Nanobody design against a Lentisphaera RelE family toxin

A glycine set within a helix, leaving a gap among larger side chains, marks this site on the type II toxin-antitoxin system RelE family toxin from Lentisphaera.

Target sequence: MSNYKIEFKKSALKEIEKINKTDAKKIMIRIGELASEPRPFNCIKLTNDDKYRVRVGDYRVLYEIIDELLVINVVKIKHRKEVYKQN

Starting nanobody (VHH): EVQLVESGGGQVETGGSLRLSCQASGSISSDLSIAWFRQRPGKEREFVATIDWSGGSTTYGSSVKGRFTISRDNAKSTVYLQMNSLKPEDTAVYYCYAFSRSTQSWGQGTQVTVSS

Backbone model:
Amino acid sequence: MSNYKIEFKKSALKEIEKINKTDAKKIMIRIGELASEPRPFNCIKLTNDDKYRVRVGDYRVLYEIIDELLVINVVKIKHRKEVYKQN
Amino acid sequence: EVQLVESGGGQVETGGSLRLSCQASGSISSDLSIAWFRQRPGKEREFVATIDWSGGSTTYGSSVKGRFTISRDNAKSTVYLQMNSLKPEDTAVYYCYAFSRSTQSWGQGTQVTVSS
């Protein structure tokens, strides 16, 4: 199966609302691409988690993949500068 | 909350044209964007074009720039993809994707086949 359903944590939705419209559009397009390829070539799998991260410009999108349910759950969207404040 | 139905797919010769439609229904917000993606068998979905529901700002993927035009008719809740100068490499299932900061949804796709 190559078509995953994309879900968002409420906190991730709040984060994207604060992002300027141009960058938010790029982020949402990139997230849409995950539906057919949840593990793109340059994604990063985080150690000890079923979590993945992709870059979109200056932003990082953190997500989970639940293969048995064909679900991608977007967990966090952070600017790269904000990563140094908390992991 | 946004439902999408694609139409207008079919078979066309190289050099020909097709116009795809994406009719949206449900809760359409002013910050909604509609995008077209396409997918060849065994390949990733490729971004084609997007248009903002409000304001009409557009962006195109490099492979279709200059050949495809995305437009909208808000009175009909419909987004169009005019595809000109079609090539065999444009053969794919074309998907409509609606997104905002709070929502996202996909249509079921419409097949486009470009014969040589």

Numbering runs sequentially along each chain, with no antibody scheme. Binder Y97 and W106 cover that glycine, target G32, while binder F37, F47 and F99 gather around target I29. Every structure, gain, loss and tie described here is a computational estimate, not a measurement. Each design modifies the baseline, the best sequence so far, and substitutions always refer to the binder.

1. S29P/T58A/T103S/Q104D replaces Q104, which lies against target I6 and hydrogen bonds to its backbone, and T103, which grazes target M28. S29 and T58 have no steady partner. The set confers diminished predicted binding and is dropped. No reliable pose emerges; the shorter aspartate may fail to preserve the I6 contact.

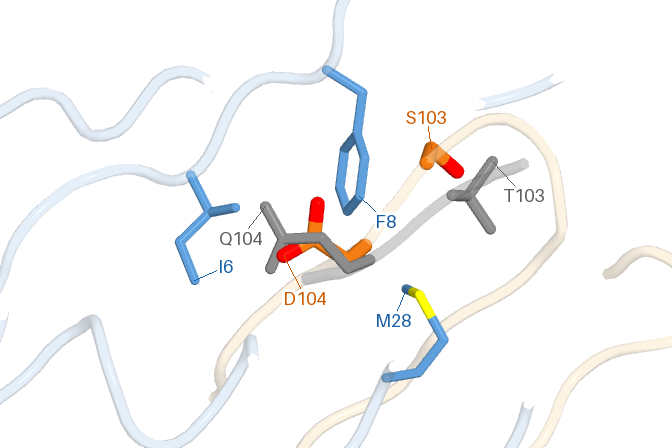
Q104D and T103S near target I6, F8 and M28, with old side chains gray, new ones orange and target residues blue. Here and below, any dashes link polar atoms that lie close in one sampled model; the text counts only contacts that most of the models share.

2. T50E changes a CDR2 threonine that only brushes target K25 and I29. The change is predicted to help binding and joins the baseline. E50 rests against target K25 and forms a salt bridge, so its added reach and negative charge probably explain the gain.

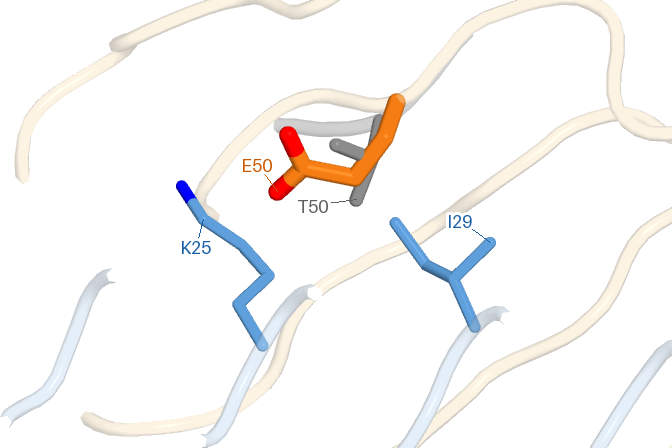
T50E beside target K25 and I29.

3. Y97M/S102R/T103S/Q104V alters CDR3. Y97 covers target G32 and bonds to the M28 backbone, S102 and T103 skim target L13 and M28 respectively, and Q104 holds target I6. In modelled binding, this is a large improvement, and all four substitutions carry forward. M97 contacts target I29 and G32, V104 also meets G32, and binder W106 gains a bond to the G32 backbone. R102 reaches target L13 and pairs with E17, while S103 stays peripheral. Closer nonpolar packing around the glycine may outweigh the lost hydrogen bonds, though no substitution is isolated.

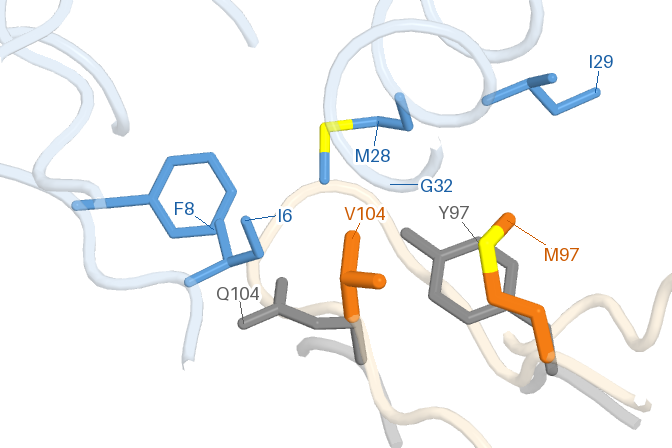
Q104V and Y97M with target I6, F8, M28, I29 and G32.

4. D52Y/F99V/R101T/R102Y changes four contact residues. D52 pairs with target K21 and K25, and F99 sits on target K25, M28 and I29. R101 bonds to the target backbone at I16, E17 and I19, and R102 pairs with target E17. With these substitutions, affinity is expected to fall sharply, so the baseline stands. The binder cannot be placed reliably, perhaps because three charged contacts and an aromatic ring go at once.

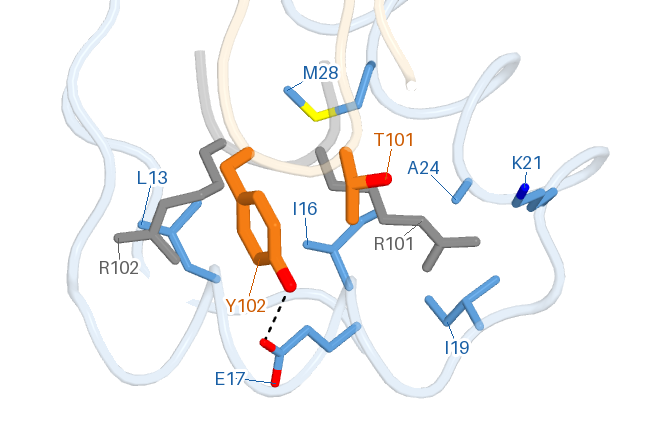
R101T and R102Y near target L13, I16, E17 and I19.

5. M97E/F99G/R102S replaces the two side chains that span target K25, M28, I29 and G32, along with the arginine at target E17. The modelled interface is plausibly far less stable, and the design is set aside. Its pose is uncertain, but a charge and a cavity would both be likely to suit this nonpolar patch poorly.

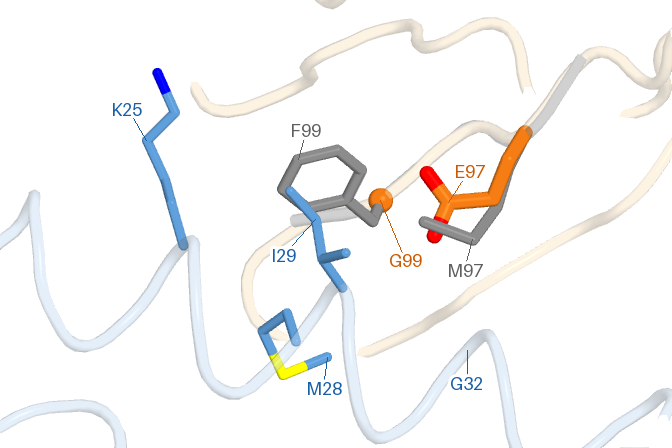
M97E and F99G with target K25, M28, I29 and G32.

6. R101S shortens the arginine that bonds to the target backbone and leans on target I16 and A24. Its computed affinity comes out far behind the baseline. Serine only skims target L13, I16 and E17, and binder contacts around target G32 also loosen. This suggests that R101 anchors the whole CDR3 loop.

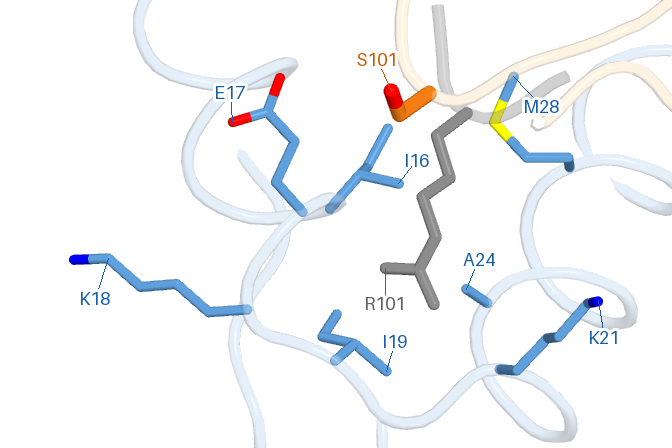
R101S near target I16, E17, I19 and A24.

7. S103R enlarges a residue in faint contact with target F8 and M28. Judged against the baseline, it confers weaker predicted binding and is not kept. Arginine touches the same residues just as lightly, so the contacts do not explain the loss.

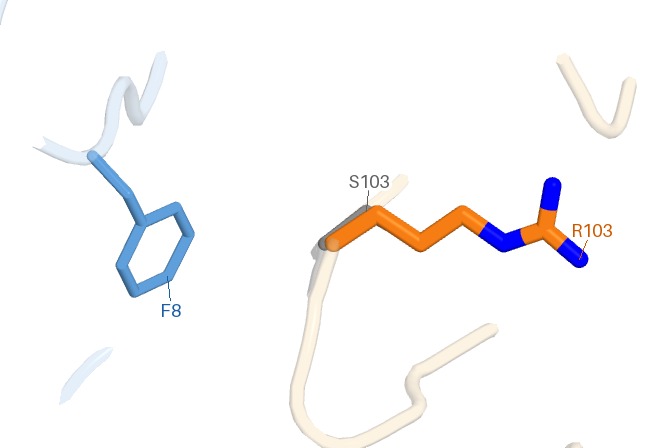
S103R beside target F8.

8. S33Y/F99W/V104F adds bulk where S33 grazes target K25, F99 covers target K25, M28 and I29, and V104 meets target G32. The change is predicted to hurt binding badly. The pose shifts: Y33 meets target K25, W99 lies on target I16 and M28, and F104 reaches target I6, F8 and M28. Binder M97 loses target I29, and binder R101 loses target I16. The larger rings may make their contacts at the expense of more useful ones.

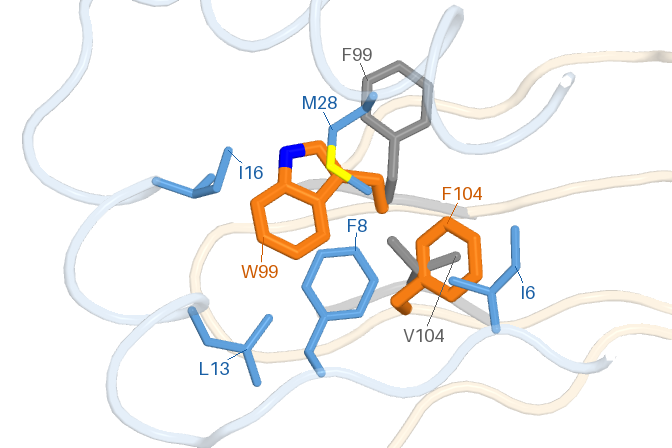
V104F and F99W with target I6, F8, L13, I16 and M28.

9. M97I exchanges the methionine lying on target I29 and G32 for a branched residue of similar size. In predicted binding, it is a long step backward. Isoleucine loses I29 and scarcely reaches G32. Hydrophobicity alone seems insufficient here, and methionine's flexible length probably matters.

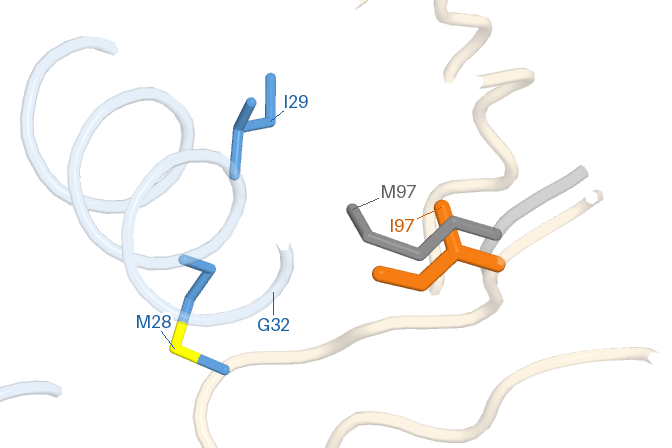
M97I beside target M28, I29 and G32.

10. M97G/R101W/R102Y removes the side chain over target I29 and G32 and makes both arginines near target E17 aromatic. Should the binder carry these, its affinity is expected to drop steeply. No dependable pose results, but the loss fits the single substitutions at binder positions 97 and 101.

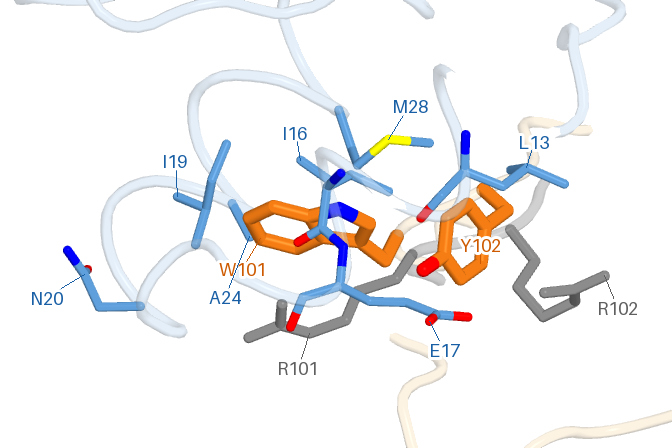
R101W and R102Y near target L13, I16, E17 and I19.

11. D52W/F99I/S100D changes the partner of target K21 and K25, the ring on target K25, M28 and I29, and a serine brushing target M28. The resulting interface is modelled as much less stable. W52 lies against both lysines without salt bridges, I99 keeps target M28 and I29 but loses K25, and D100 remains marginal. Lost charge pairing and reduced packing could both contribute.

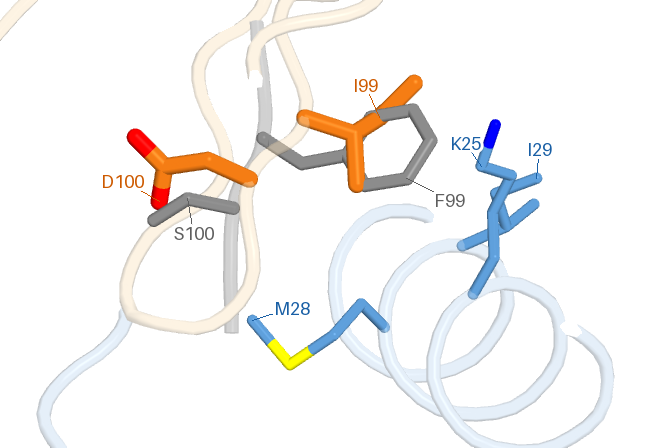
F99I and S100D with target K25, M28 and I29.

12. E50M/D52M/R101K neutralizes both acids facing target K25, one of which also pairs with K21, and swaps the backbone-binding arginine for lysine. Predicted affinity trails the baseline by a wide margin. With no trustworthy pose, the cause is open: methionine cannot form salt bridges, and lysine offers fewer hydrogen bond donors than arginine.

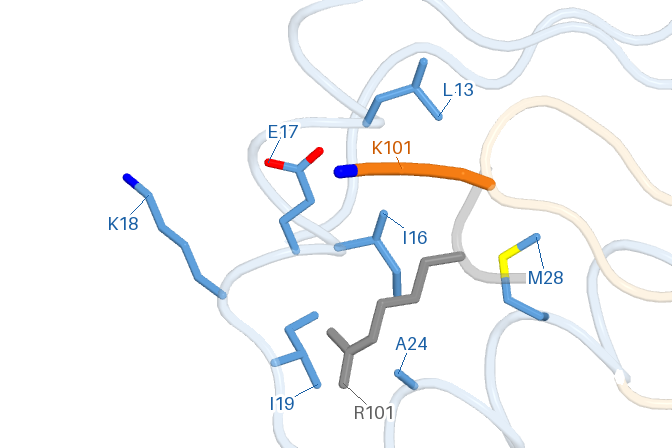
R101K near target I16, E17, I19 and A24.

13. D52Y/M97V/R102I replaces the acid at target K21 and K25, the methionine on target I29 and G32, and the arginine at target L13 and E17. It confers greatly diminished binding in the prediction. The pose is unresolved, though tyrosine lacks the acid's charge and valine may fall short as isoleucine does at position 97.

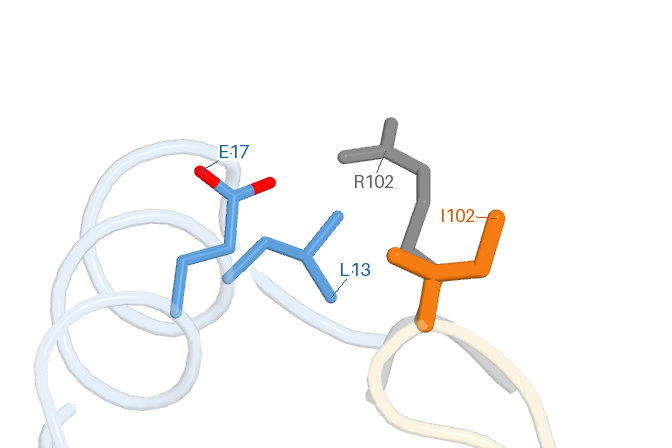
R102I beside target L13 and E17.

14. R101F puts a ring where arginine both bonds to the target backbone and rests on target I16 and A24. The change hurts computed binding severely. Phenylalanine retains that packing but none of the hydrogen bonds, which points to those bonds as the arginine's main contribution.

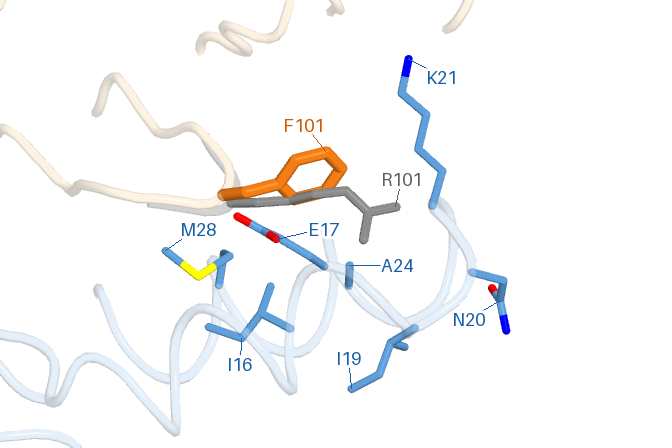
R101F with target I16, E17, I19 and A24.

15. R102S restores the starting serine in place of an arginine that touches target L13 and pairs with E17. In predicted binding, it is neither a gain nor a loss, and the baseline keeps R102. Serine only grazes target F8 and L13. The salt bridge appears dispensable, so the gain in design 3 probably comes from its other substitutions.

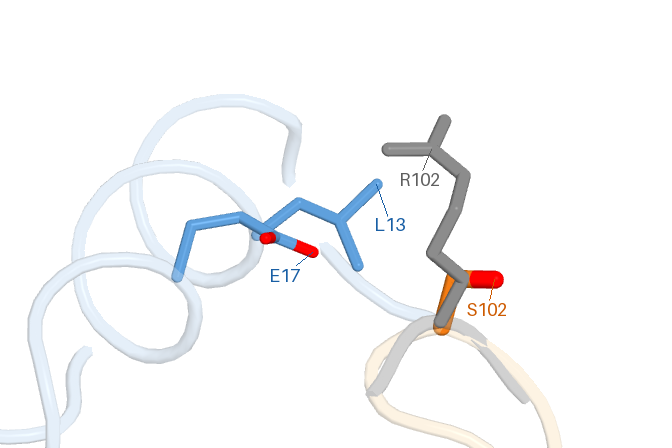
R102S beside target L13 and E17.

16. S29P/W53L/G55D changes three CDR1 and CDR2 residues with no steady target contact. With this set, affinity is predicted to rise, and it becomes the baseline. D55 forms a salt bridge with target K21, while P29 and L53 still lack steady partners. The new charge pair is the likeliest cause, although effects on loop shape cannot be separated from it.

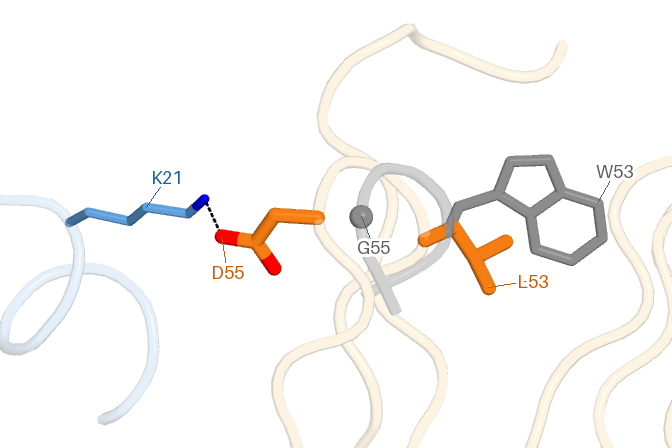
G55D and W53L with target K21.

The best design overall is design 16, carrying S29P/T50E/W53L/G55D/Y97M/S102R/T103S/Q104V. It is predicted to bind far better than the start, with a confidently modelled interface.

Final sequence: EVQLVESGGGQVETGGSLRLSCQASGSIPSDLSIAWFRQRPGKEREFVAEIDLSDGSTTYGSSVKGRFTISRDNAKSTVYLQMNSLKPEDTAVYYCMAFSRRSVSWGQGTQVTVSS

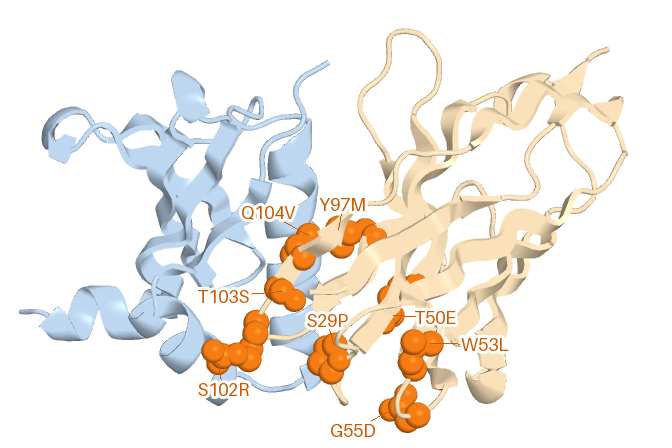
The final complex, with the target pale blue, the binder pale orange and side chains that differ from the start as orange spheres.

The predictions favor three features against this target. The first is arginine at binder position 101, hydrogen bonding to the target backbone at I16, E17 and I19; neither serine nor phenylalanine replaces it. The second is a fitted nonpolar surface over target M28, I29 and G32, built from binder M97, F99 and V104 with framework F37 and W106. Flexible methionine is preferred to isoleucine at 97, while the case for F99 and V104 rests on combined substitutions. The third is a group of acids at binder positions 50, 52 and 55 facing target K21 and K25, of which only E50 is tested alone.

Binder position 102 accepts arginine or serine. The predictions disfavor arginine at 103, as well as combinations that strip the CDR2 acids, shrink the residues at 97 and 99, or crowd the interface with larger rings.